# A nanobody against a C2H2-type domain-containing protein

The target is a C2H2-type domain-containing protein from the Terrabacteria group.

Target sequence: MCEHCRNIQTWRKFDALKDYLACIAYIQQLAEQGEFELMAEESTCSLEKVKTEDGWADEITAHTVRCKHCGQIFTCVINTWRGSGHFKKGKG

Starting nanobody, numbered sequentially along the chain: QWQLVESGGGLVQAGGSLRLSCTASGFTSDILITGWYRQTAGNEREWVANILINGPPYYADSVKGRFTISRDNAKNTVYLQMNSLKPEDTAVYYCATRALKDYAEYDVEKYWGQGTPVTVSS

All structures and binding outcomes here are computed, not measured.

## CDR3 and CDR1 at the target's loop and helix

Round 1 makes the replacement E105Y in the binder's CDR3. Under this variant, interaction with the target is predicted to be favoured. The glutamate only grazes target K51, whereas the tyrosine lies against T52 and E53 in the same loop and hydrogen-bonds to E53. Binder V108 also gains contact with target A25 and Q28, including a backbone hydrogen bond to Q28. A ring probably suits this loop because it offers a broad surface without putting negative charge near E53. E105Y is carried forward.

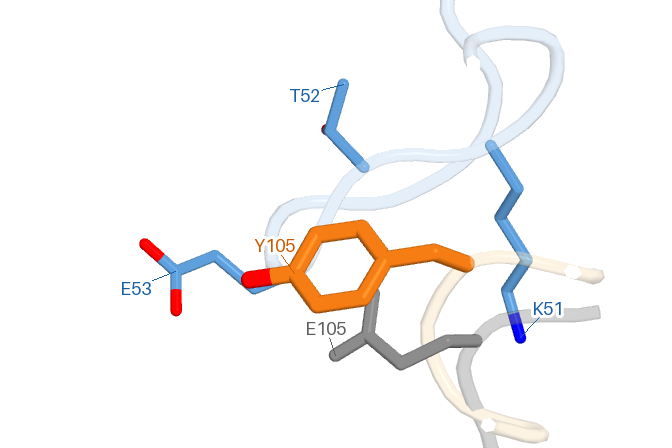
E105Y beside target K51, T52 and E53 (blue), with the old side chain (gray) laid onto the pose of the new one (orange). Throughout, dashed lines are the polar contacts of just the one model drawn; the text counts only contacts that most of the models share.

In round 2, L32I in CDR1 is expected to leave the binder on par with the best design so far. Leucine rests on target L21, A22 and A25, while isoleucine keeps A22 and A25. Other contacts shift both ways: binder K64 gains a salt bridge to target E3, for example, and binder R98 loses its hydrogen bond to target Q28. Either hydrophobic isomer seems to suit this helical patch, and L32 stays.

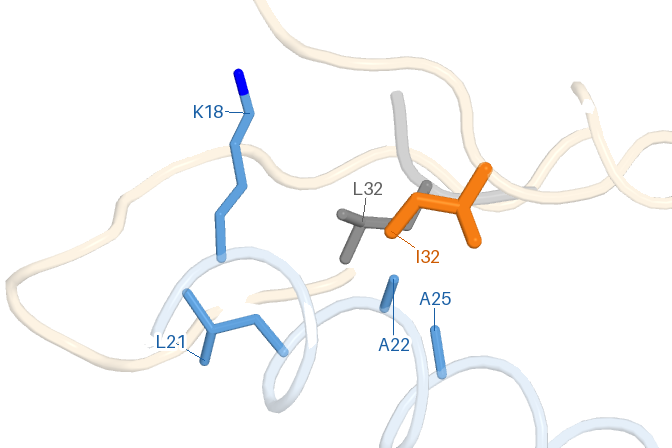
L32I with target K18, L21, A22 and A25.

What R98T in CDR3 does in round 3 is sharply reduce predicted binding. The arginine lies along target A25 and Q28, hydrogen-bonds to Q28 and Q29, and forms a salt bridge with E32. The threonine variant yields no reliable model of the complex, but a short, neutral side chain is unlikely to reach those partners. R98 is kept.

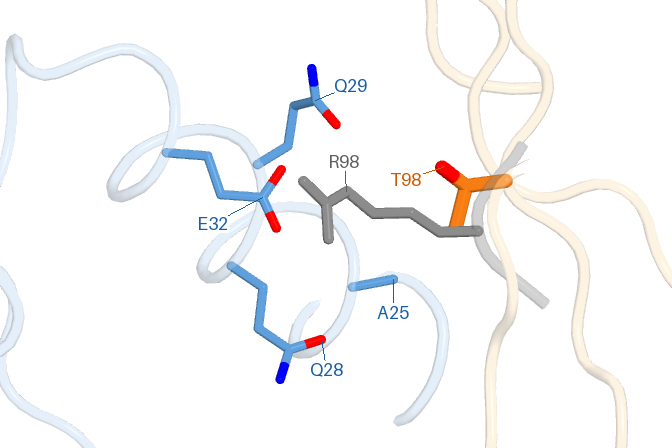
R98T with target A25, Q28, Q29 and E32.

Round 4 tries Y105P, under which the modelled interaction is disfavoured. Proline gives up the tyrosine's contacts with target T52 and E53 and merely brushes K51. Farther away, binder I33 loses target Q29 and binder Y37 loses target E32. The missing aromatic ring is a likely cause, and proline may also constrain CDR3 awkwardly. Y105 remains.

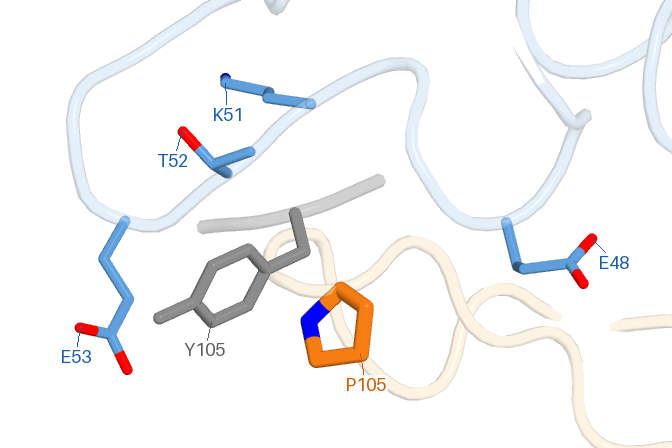
Y105P with target E48, K51, T52 and E53.

In round 5, Y103D in CDR3 makes the binder inferior to the best design so far in predicted binding. The tyrosine only skims target K51, and the aspartate finds no lasting partner, so direct contacts explain little. Binder Y37, N50 and R98 lose contacts with target E32, Q29 and Q28 respectively, which may reflect a change in how the binder sits. The replacement is dropped.

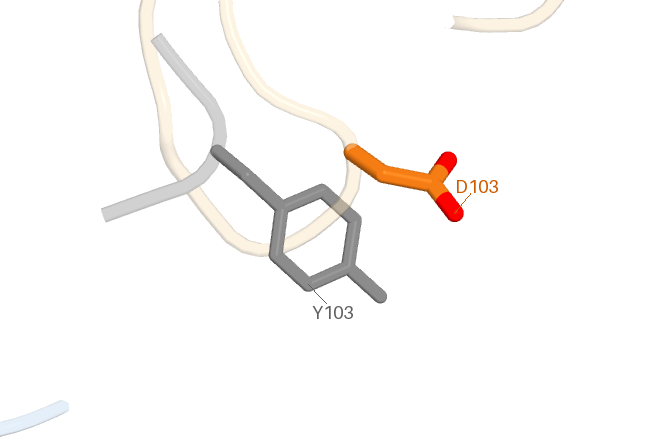
Y103D, with the old binder laid onto the new pose and no target residue close enough to be drawn.

## Along the helix from L21 to E32

Round 6 brings I33L in CDR1, which boosts computed binding. Isoleucine touches only target Q29 in the preceding model, while leucine reaches A25 and Y26 as well. Binder W47 adds a hydrogen bond to target Q33 and binder R98 settles against target Q29, although binder Y37 loses its packing with target E32. Moving the branch point away from the backbone apparently improves the fit to the helix. I33L is carried forward with E105Y.

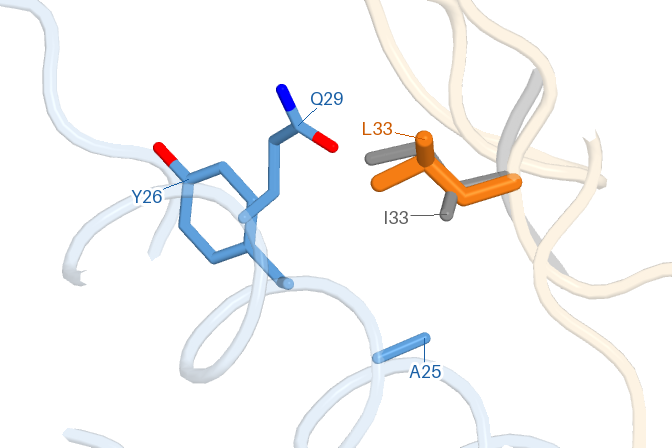
I33L with target A25, Y26 and Q29.

Round 7 repeats R98T on this new background, and interaction is predicted to be strongly disfavoured. The replacement removes the arginine that bonds to target Q28, Q29 and E32, and again the binder cannot be placed with confidence. The broader packing of binder L33 does not appear to compensate, so R98 stays.

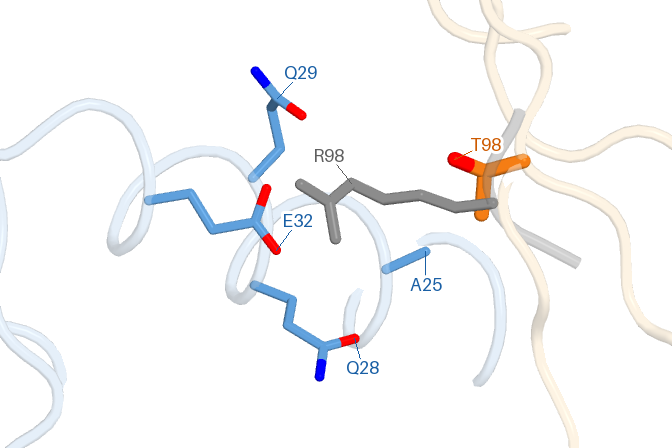
R98T beside target A25, Q28, Q29 and E32.

In round 8, L32N is expected to make the binder far inferior to the best design so far. Leucine covers the nonpolar side chains of target L21, A22 and A25, and with asparagine there is no trustworthy structure to inspect. Asparagine is close to leucine in shape, but its amide is costly to bury without hydrogen-bond partners. Since isoleucine is tolerated, the position probably needs hydrophobic character more than one exact shape. L32 is retained.

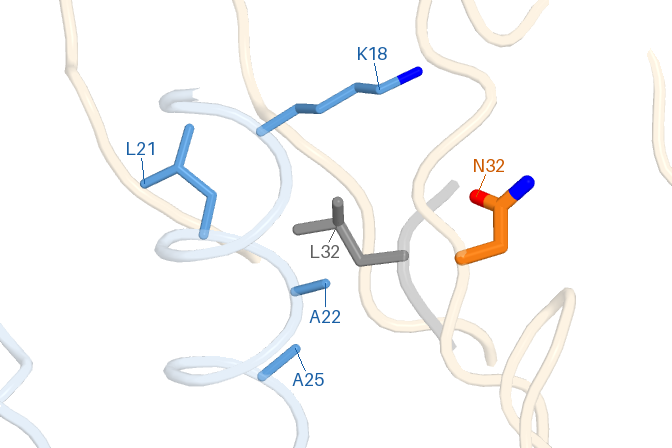
L32N with target K18, L21, A22 and A25.

What R98E does in round 9 is greatly reduce modelled binding. The positive side chain that pairs with target E32 becomes a negative one, and no dependable pose emerges. Repulsion may contribute, but neutral threonine also fares badly, so losing the arginine may be explanation enough. The replacement is discarded.

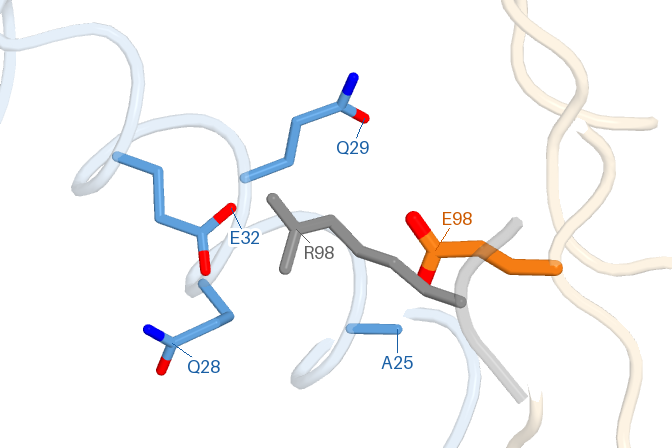
R98E with target A25, Q28, Q29 and E32.

## CDR3 between the helix and the K51 loop

Under Y103F, in round 10, interaction is predicted to be essentially unaffected. Both rings make only glancing contact with target K51. The hydroxyl therefore looks dispensable, and the earlier aspartate result may come from losing the ring or adding a charge. Y103 stays.

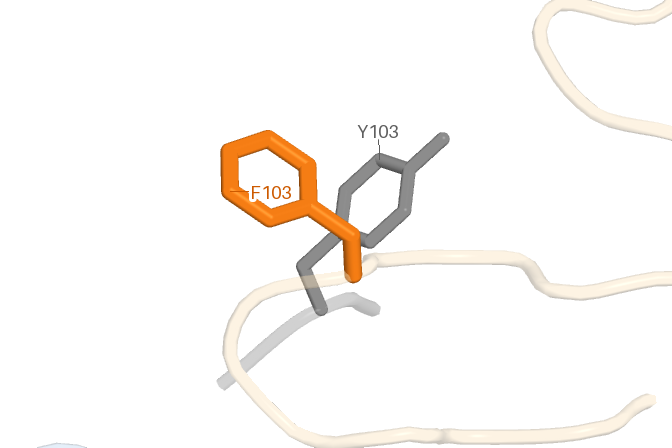
Y103F, with no target residue near enough to be shown.

In round 11, V108L leaves the binder inferior to the best design so far in computed binding. Valine sits against target I24, A25 and Q28, and its backbone hydrogen-bonds to Q28. Leucine keeps I24 and A25 but loses Q28 altogether. The longer side chain plausibly holds the backbone away from the helix, so even a conservative replacement can cost a main-chain bond. V108 is kept.

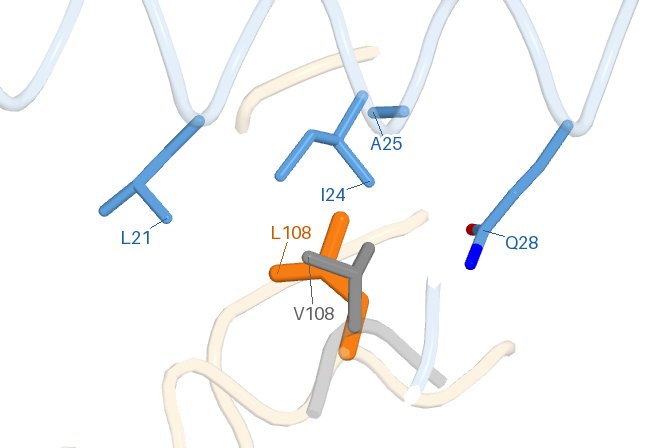
V108L with target L21, I24, A25 and Q28.

Round 12 tries R98V, which reduces predicted binding by a wide margin. The variant has no reliable pose, and a valine side chain can supply neither the hydrogen bonds to target Q28 and Q29 nor the salt bridge to E32. Polar, acidic and hydrophobic substitutes all fall far short, suggesting that the site depends on arginine's combination of reach, charge and hydrogen bonding. R98 remains.

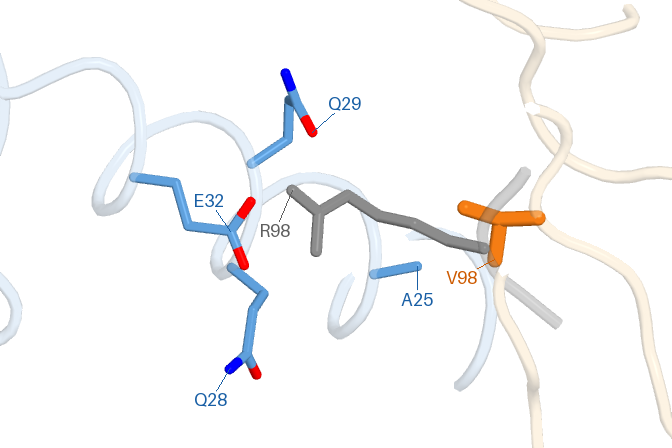
R98V with target A25, Q28, Q29 and E32.

Under A104Q, in round 13, the modelled interaction is about the same. Alanine and glutamine alike only brush target K51, T52 and E53. The added amide finds no firm partner, which suggests a position at the rim of the interface. A104 stays.

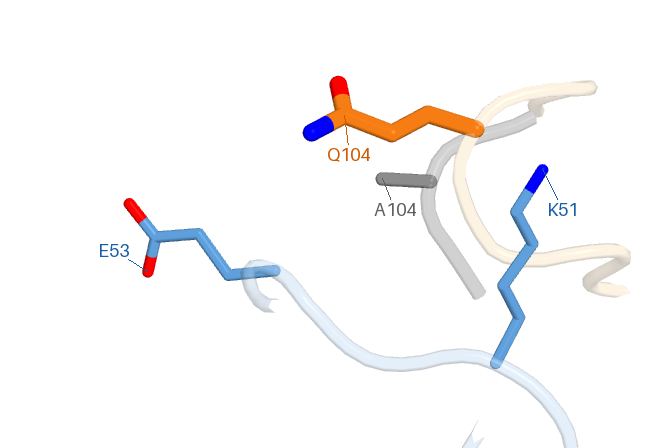
A104Q with target K51 and E53.

In round 14, Y106G is expected to bind less well than the best design so far. The tyrosine nestles among target L17, L21, V50, K51 and W56, spanning helix and loop. Glycine makes only faint contact with target L47, V50 and K51, probably leaving a largely hydrophobic surface uncovered. The replacement is not kept.

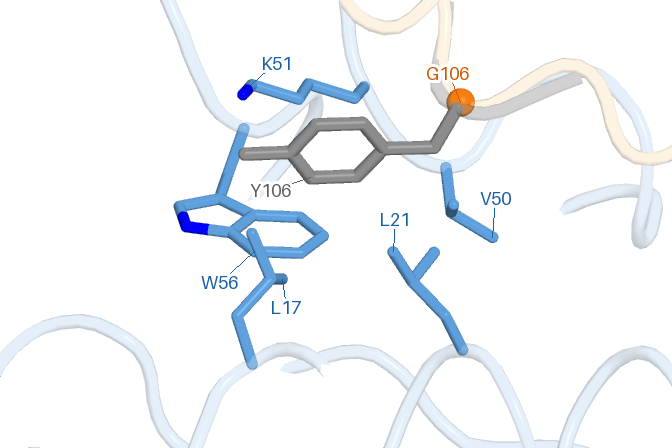
Y106G with target L17, L21, V50, K51 and W56.

What Y106N does in round 15 is reduce predicted binding. Asparagine still meets target L21 and K51 but misses L17, V50 and W56. Together with the glycine result, this suggests that the site needs a large side chain with a broad nonpolar face. Y106 is retained.

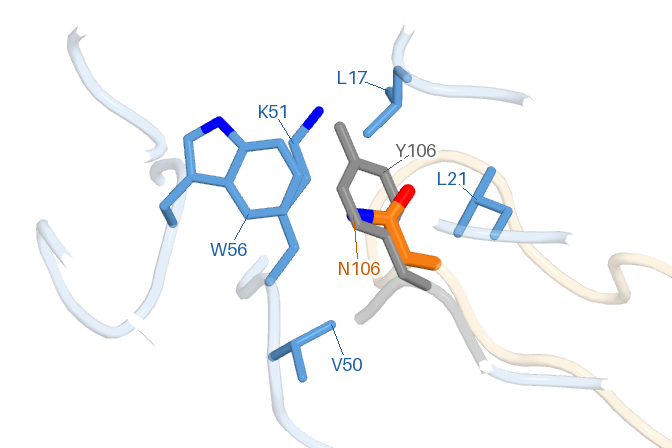
Y106N with target L17, L21, V50, K51 and W56.

Under L100V, in round 16, interaction is predicted to be strongly favoured. Leucine and valine both rest on target L21, so the position's own contacts do not explain the gain. Elsewhere, binder Y103 now meets target L21, binder Y105 meets target K51 and binder Y58 meets target I8, while binder W47 loses its hydrogen bond to target Q33. The smaller side chain may let CDR3 settle closer. L100V is carried forward.

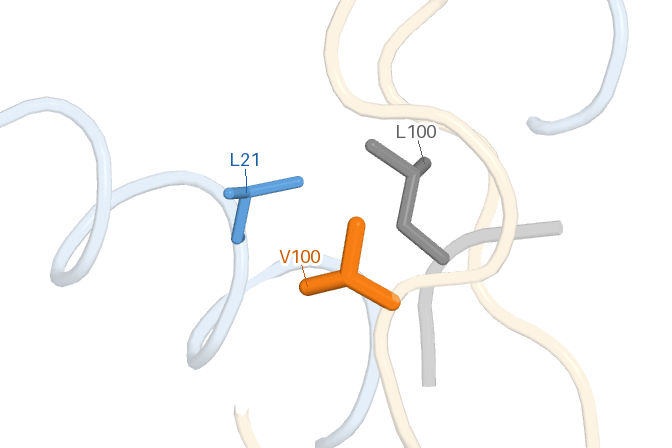
L100V with target L21.

## The whole interface

The best design overall is I33L+L100V+E105Y. It is predicted to bind far better than the starting nanobody, and its interface is modelled with confidence.

Final sequence: QWQLVESGGGLVQAGGSLRLSCTASGFTSDILLTGWYRQTAGNEREWVANILINGPPYYADSVKGRFTISRDNAKNTVYLQMNSLKPEDTAVYYCATRAVKDYAYYDVEKYWGQGTPVTVSS

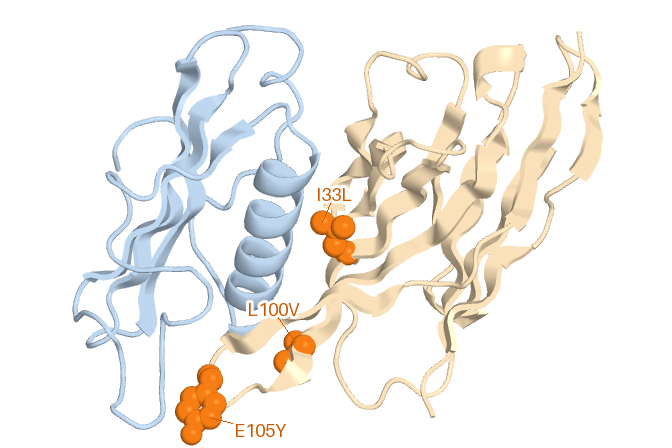
The final complex, with the target pale blue, the binder pale orange and the side chains of I33L+L100V+E105Y as orange spheres.

The predictions favour a binder that covers the nonpolar stretch of the target helix, from L21 to A25, with hydrophobic side chains of suitable size: leucine or isoleucine at binder position 32, leucine at 33, and valine at 100 and 108. At the helix's polar end, they favour arginine at binder position 98 to engage target Q28, Q29 and E32. Toward the target's K51 loop they favour aromatic rings, with tyrosine at binder positions 105 and 106 and either tyrosine or phenylalanine at 103. Position 104 accepts alanine or glutamine.

Binder D30 and K110 form salt bridges with target K18 and E32 respectively, and binder Y37, W47 and CDR2 extend the interface, though no round tests these positions.

In the binder, the predictions argue most strongly against replacing R98 or putting a polar residue such as asparagine at 32. They also disfavour small side chains at 106, aspartate at 103, glutamate or proline at 105, and the longer leucine at 100 or 108.